The target is a helix-turn-helix transcriptional regulator from Chloroflexota, and the sequence used here may be just one domain of the protein. The site is a mostly helical surface where aliphatic and aromatic side chains lie among charged ones.

Target sequence: MMTDYDDLTLYFKALAHPARLQILDMLRRGEVCVCHIETALRKRQPYVSQQLMLLREAGLVESRKEGLQVYYRLADTRIADILEATCGSLSHSEHKPLKDCPCPVCTAESVSA

The starting design is a 71-residue minibinder that meets this site mainly through its first and fourth helices.

Starting sequence: SNKIFKALYYVLKIILYLLYKMAKANGEEVNEEEFEEEFEEEELEEIKEIVEKMPMDEQMRLLNMFIKILQ

Structure prediction before any mutation:
Amino acid sequence: MMTDYDDLTLYFKALAHPARLQILDMLRRGEVCVCHIETALRKRQPYVSQQLMLLREAGLVESRKEGLQVYYRLADTRIADILEATCGSLSHSEHKPLKDCPCPVCTAESVSA
Amino acid sequence: SNKIFKALYYVLKIILYLLYKMAKANGEEVNEEEFEEEFEEEELEEIKEIVEKMPMDEQMRLLNMFIKILQ
Repeated sequence: MMTDYDDLTLYFKALAHPARLQILDMLRRGEVCVCHIETALRKRQPYVSQQLMLLREAGLVESRKEGLQVYYRLADTRIADILEATCGSLSHSEHKPLKDCPCPVCTAESVSA
Repeated sequence: SNKIFKALYYVLKIILYLLYKMAKANGEEVNEEEFEEEFEEEELEEIKEIVEKMPMDEQMRLLNMFIKILQ
């Protein structure tokens, strides 16, 4: 039988990792594709995929496919409250375009007039 | 910043230890080996020392602050 201890530790175990906290903080601004996460973290795809899998199994994120891209978003809004209380409120509500990231957000900025 | 994520990481490790400690105090059966696998040996000893210096009411306030956010 799963107890409150088991449920709480599963949740906090998923949070207790610097890269996963960085991913969750990034997702406060909205969903992003996996390539954006890889670029921002400067980590290889297998590493990022493993972190995202752990977050999804804990119910913290969810994914959707659109064309060839996989997008991730927060599935549990309570983590946004934890991050606001500890890391502060968002100073900007949208993702910043990243150089060398092929995602639609980043490439759209490169074609502006 | 990177400092903030490292600080939050450390607080979350303290919360994991407090959860373990309270579960044991309540007579719950918890897997000590599985719990200890979440920590580096020196990390766990440091956290135990920090918590040992905290009055119990401070330990409970910290734990309840994080649990309350999840409600």

All structures and outcomes here are computed, with each effect on binding inferred from how a modelled complex scores. Every step makes its swaps in the binder and is compared with the current lead, which at first is the starting design.

What does E38K/L70F do, given that binder E38 lies against target K13, while L70 touches target Y11, F12 and R78 and makes a backbone hydrogen bond to R78? Predicted binding is far weaker, and the starting design stays. The variant cannot be placed reliably on the target. A lysine facing K13 could be repelled, but the two swaps cannot be judged separately.

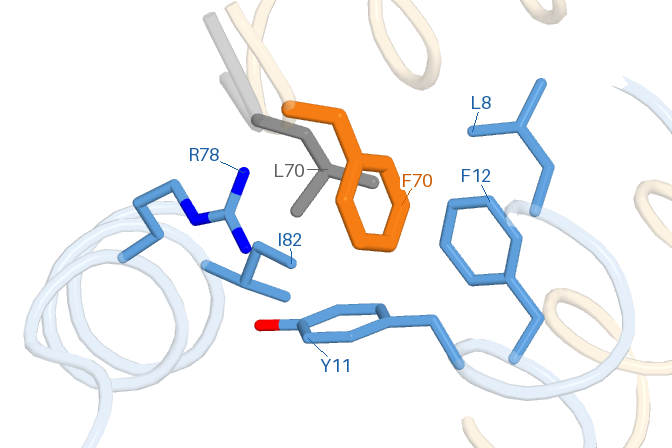
L70F overlaid on the earlier design's pose near target Y11, F12 and R78, with the old side chain gray, the new one orange and target residues blue. These views use one predicted model apiece and draw its polar contacts as dashes; the text goes by what most predictions agree on, which may be fewer bonds.

How does L70Y fare, replacing that same leucine beside target Y11, F12 and R78? It is a better predicted binder and becomes the current lead. Tyrosine keeps those contacts and the backbone hydrogen bond, and also reaches target D7 and L8, although binder L19 loses touch with target F12. A ring with a polar tip plausibly suits a patch that is hydrophobic in the middle and charged at the rim.

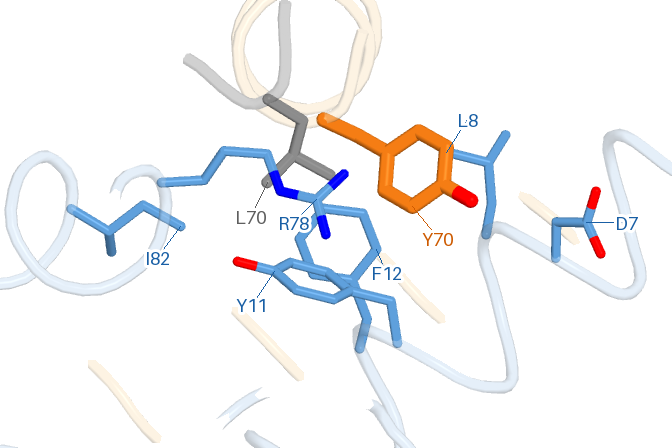
L70Y with target D7, L8, Y11, F12 and R78.

Binder L19 rests against target Y5, L8 and T9, so what follows from L19M? Computed binding goes down sharply, and leucine stays. Methionine keeps L8 and T9 and reaches F12, but lets go of Y5, while binder I15 loses its contact with F12. Leucine's compact, branched shape may fit here more closely than a long, flexible chain.

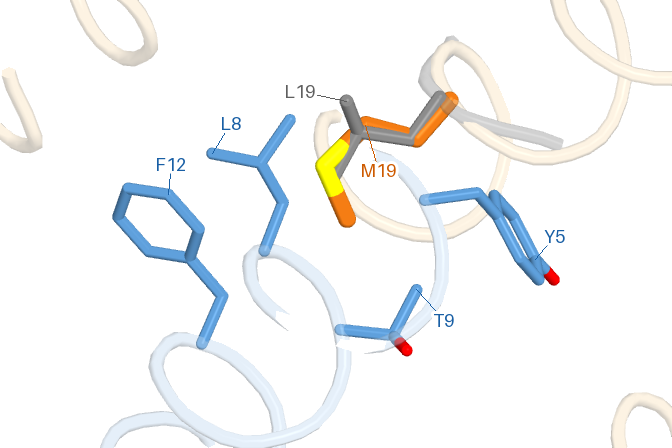
L19M with target Y5, L8, T9 and F12.

What happens when Y70F removes the hydroxyl from the ring that touches target D7, L8, Y11, F12 and R78? The result is a large predicted loss, so the swap is dropped. Phenylalanine keeps Y11, F12, R78 and the backbone hydrogen bond, but trades D7 and L8 for L15 and I82, and binder L19 regains target F12. The hydroxyl may help hold the ring toward D7, though the contacts do not explain so steep a fall.

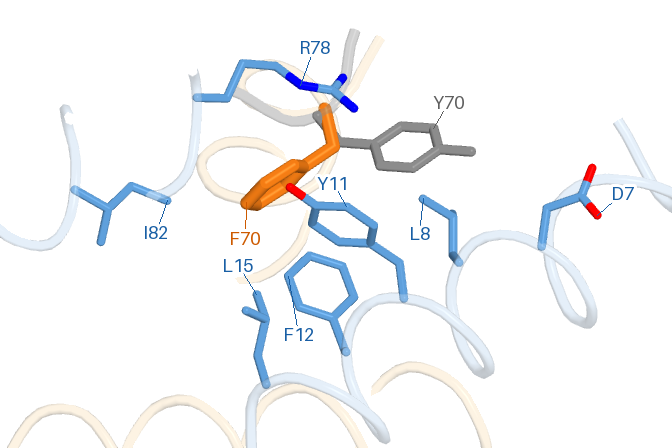
Y70F with target D7, L8, Y11, F12, L15, R78 and I82.

Where does F5K/Y70L land, with binder F5 now touching target Q22, D25 and C87, and Y70 spanning the patch from target D7 to R78? It scores below the current lead and is set aside. K5 forms a salt bridge with D25 but gives up Q22 and C87. L70 loses D7 and L8, while binder L19 again meets target F12. An exposed salt bridge may not repay the lost packing, but either swap could be responsible.

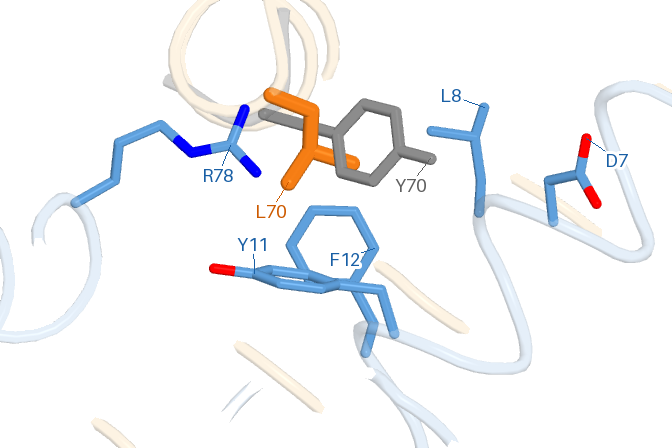
Y70L with target D7, L8, Y11, F12 and R78.

What comes of L19F/Y70F, which changes both the leucine against target Y5, L8 and T9 and the tyrosine beside target Y11 and F12? This is a much poorer predicted binder, and neither swap is kept. The model finds no dependable arrangement for the complex. Y70F was already costly alone, so the result says little about phenylalanine at position 19.

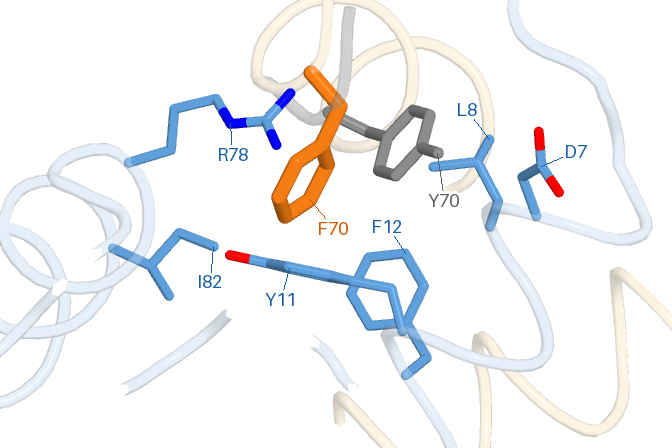
Y70F with target D7, L8, Y11, F12 and R78.

Binder Y9 covers target A16, H17 and P18, and E38 adjoins target K13, so how does Y9M/E38R compare? It scores far below the current lead, which stays in place. The binder's position becomes too uncertain to read contacts from. Methionine removes a flat ring from the target's loop, and arginine brings a positive charge near K13; either or both could matter.

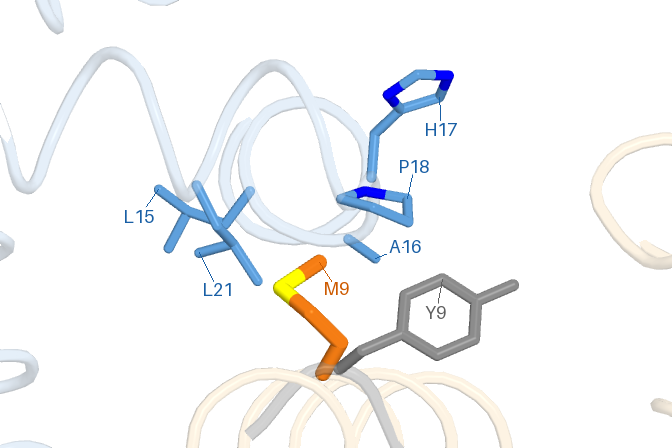
Y9M overlaid on the earlier design's pose near target A16, H17 and P18.

What is the effect of L19Y, which puts a ring where leucine meets target Y5, L8 and T9? Predicted binding is much weaker, and the swap is discarded. No trustworthy binding geometry emerges. Taken with the methionine result, this suggests a space particular about shape, for which tyrosine may be too bulky.

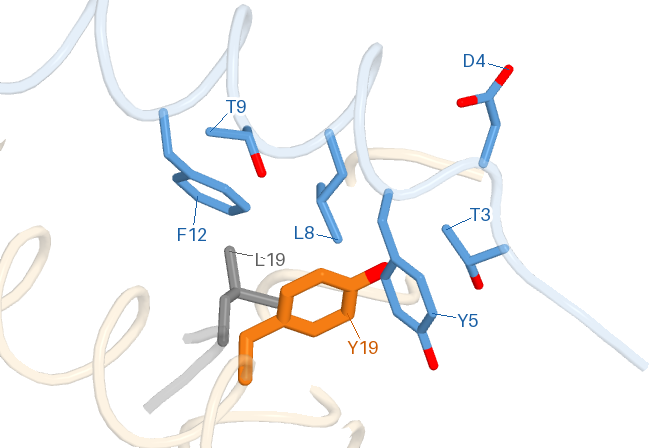
L19Y with target Y5, L8, T9 and F12.

How does the complex respond to L12Q/K13L, when binder L12 sits among target F12, L15, A16 and L21, and binder K13 touches target A16? Computed binding goes down a long way, leaving the current lead unchanged. The model cannot settle on how the proteins meet. Burying a polar amide among hydrophobic side chains is a likely cost, although K13L may contribute too.

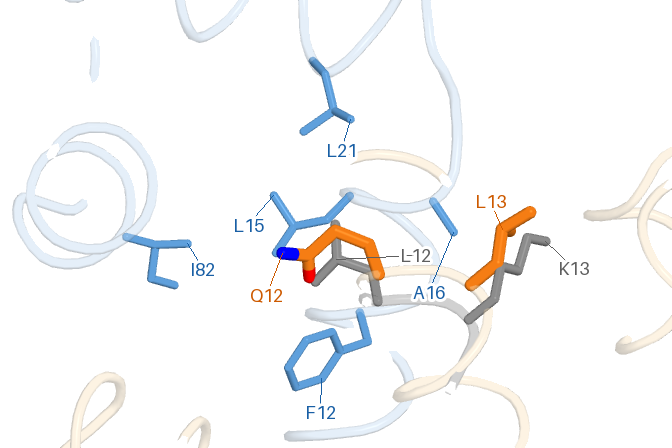
L12Q/K13L with target F12, L15, A16 and L21.

Near the binder's N-terminus, I4 touches target C87 and F5 touches target Q22, D25 and C87, so what does I4P/F5L bring? It brings a predicted gain, and both swaps join L70Y in the current lead. P4 and L5 touch the same target residues as their predecessors, so the contacts do not explain the change. Proline is often comfortable in a helix's first turn, and leucine may fit this edge more easily, but neither can be credited alone.

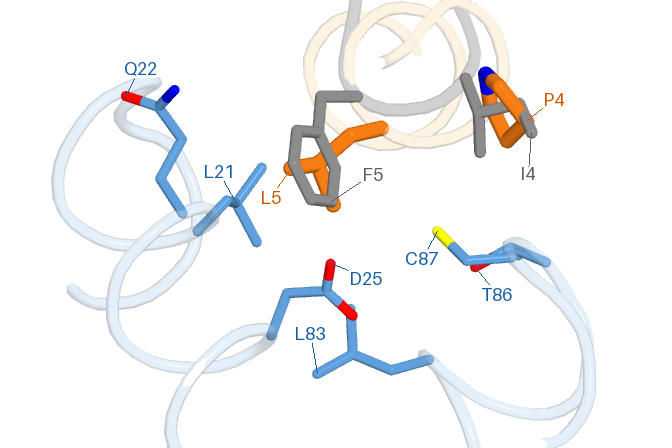
I4P/F5L with target Q22, D25 and C87.

What about L5F/L8V, with binder L5 against target Q22, D25 and C87, and binder L8 against target L21 and I82? The variant is a poorer predicted binder, so both leucines remain. F5 adds target L21, and V8 keeps L21 while exchanging I82 for T86 and C87. Elsewhere, binder F66 gains target T86, but P4 loses C87 and Y70 loses F12. A larger residue beside a smaller one may shift how the binder sits, though their separate effects are unknown.

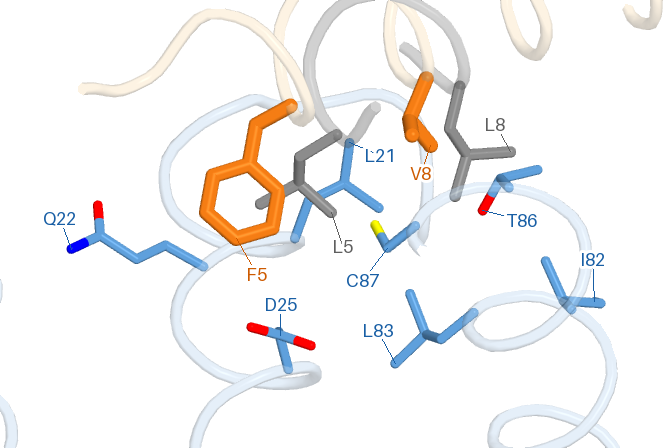
L5F/L8V with target L21, Q22, D25, I82, T86 and C87.

Binder P4 touches target C87, and E38 now forms a salt bridge with target K13, so how does P4L/E38D turn out? Predicted binding is about the same, and the current lead is retained. L4 still meets C87, and D38 preserves the salt bridge. The shorter acid apparently serves as well, and proline seems dispensable, unless the two effects cancel.

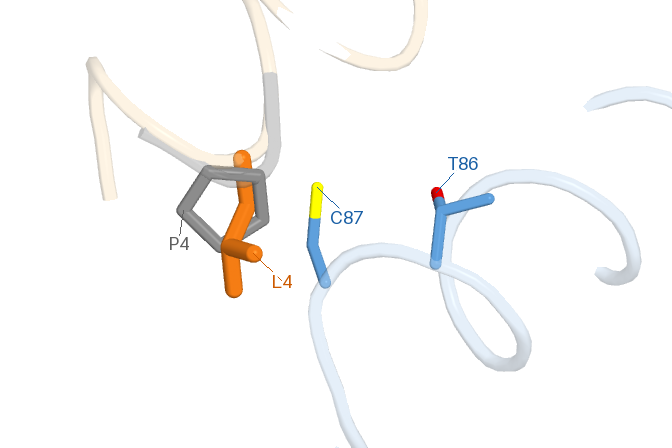
P4L with target T86 and C87.

What does P4H do by itself to the position beside target C87? It scores level with the current lead and is not carried forward. Histidine keeps the contact with C87. Since such different side chains are tolerated, position 4 probably lies at a forgiving edge of the interface.

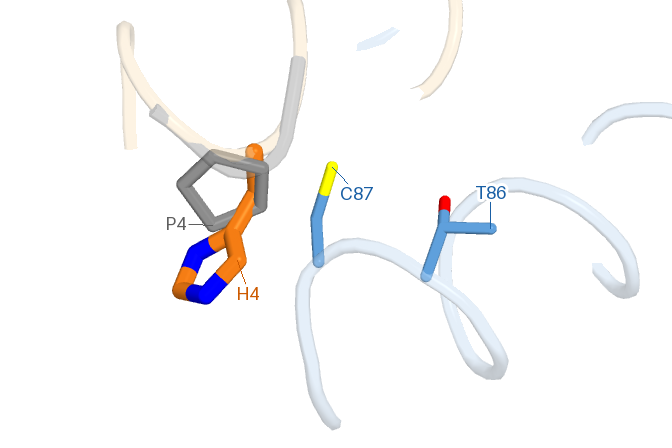
P4H with target T86 and C87.

How does Y70L perform alone, replacing the tyrosine that touches target D7, L8, Y11, F12 and R78? Computed binding goes down, and tyrosine stays. Leucine retains Y11, F12, R78 and the backbone hydrogen bond but loses D7 and L8, while binder L19 regains target F12. This mirrors L70Y and supports the idea that tyrosine's reach matters. It also means Y70L could account for the predicted loss with F5K/Y70L.

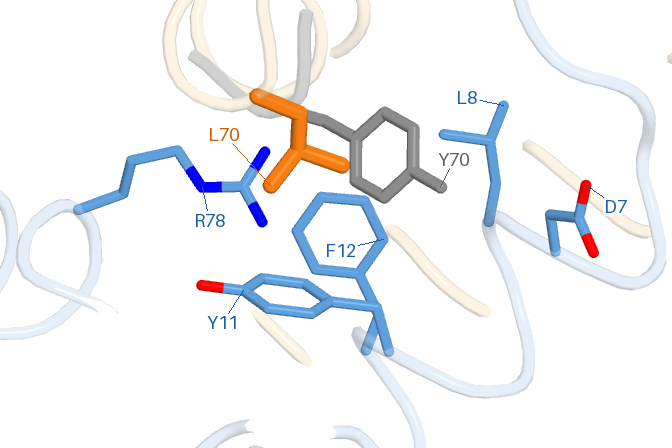
Y70L with target D7, L8, Y11, F12 and R78.

And Y70Q, which offers that same patch from target D7 to R78 an amide in place of the tyrosine ring? Predicted binding is weaker, so glutamine is not adopted. It touches only target L8, and the backbone hydrogen bond to R78 disappears. A polar tip without a ring seems insufficient, although the contacts leave unexplained why phenylalanine fares worse still.

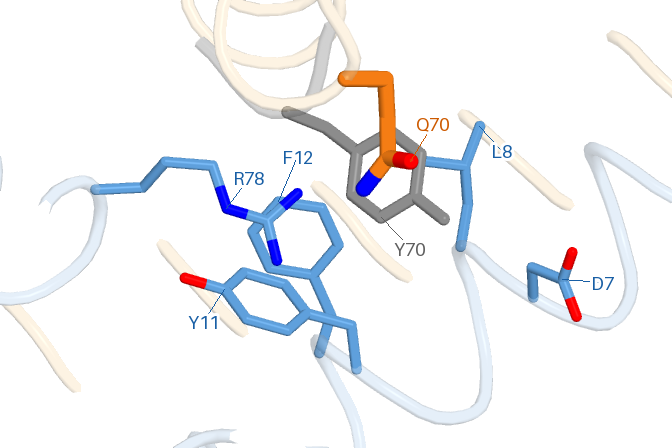
Y70Q with target D7, L8, Y11, F12 and R78.

What changes with L5I, which moves the branch point of the side chain touching target Q22, D25 and C87? Computed binding holds roughly steady, and the current lead keeps its leucine. Isoleucine retains Q22, gains L21 and loses D25 and C87. The exchange appears even, suggesting that a medium-sized aliphatic residue can sit here in more than one way.

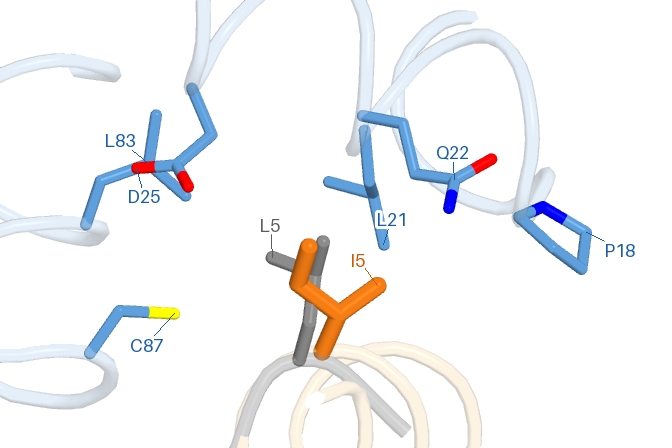
L5I with target L21, Q22, D25 and C87.

Binder M22 touches target M2, near the start of the target chain, so what does M22L do? There is no clear predicted gain or loss, and methionine is kept. L22 makes no consistent contact with the target, while a salt bridge appears between binder E34 and target K13. Either the M2 contact contributes little or the new salt bridge makes up for it.

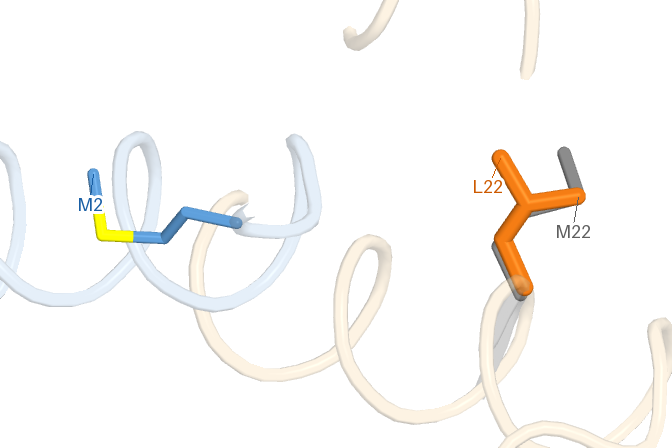
M22L with target M2.

The best design overall carries I4P/F5L/L70Y. It scores far above the starting design, and its interface is predicted with confidence.

Final sequence: SNKPLKALYYVLKIILYLLYKMAKANGEEVNEEEFEEEFEEEELEEIKEIVEKMPMDEQMRLLNMFIKIYQ

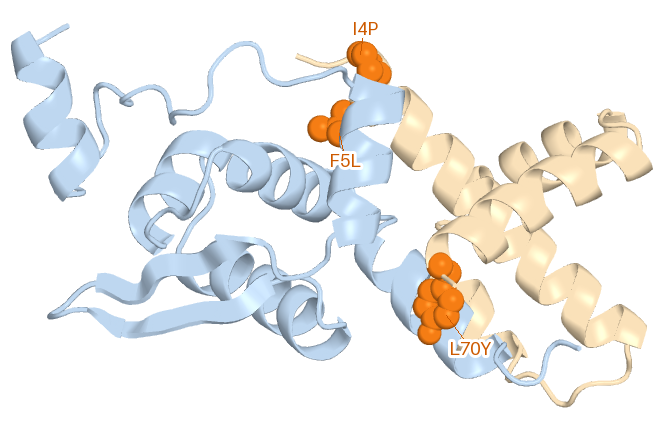
The whole final complex, with the target pale blue, the binder pale orange and the side chains that differ from the start as orange spheres.

For this target, the predictions favor a hydrophobic helix face, with binder L12, I15 and L16, joined by F66 from the fourth helix, gathered around target F12. The clearest preferences are tyrosine at binder position 70, reaching target D7 and L8 while its backbone bonds to R78, and leucine at position 19, against target Y5, L8 and T9. Position 5 takes leucine or isoleucine, while positions 4 and 22 appear more forgiving. On the less direct evidence of paired swaps, the predictions also favor keeping leucine at 8 and 12, tyrosine at 9 over target A16, H17 and P18, and an acid at 38 facing target K13. They count against phenylalanine, leucine or glutamine at 70 and methionine or tyrosine at 19, and, more tentatively, against a polar residue at 12 or a positive charge at 38.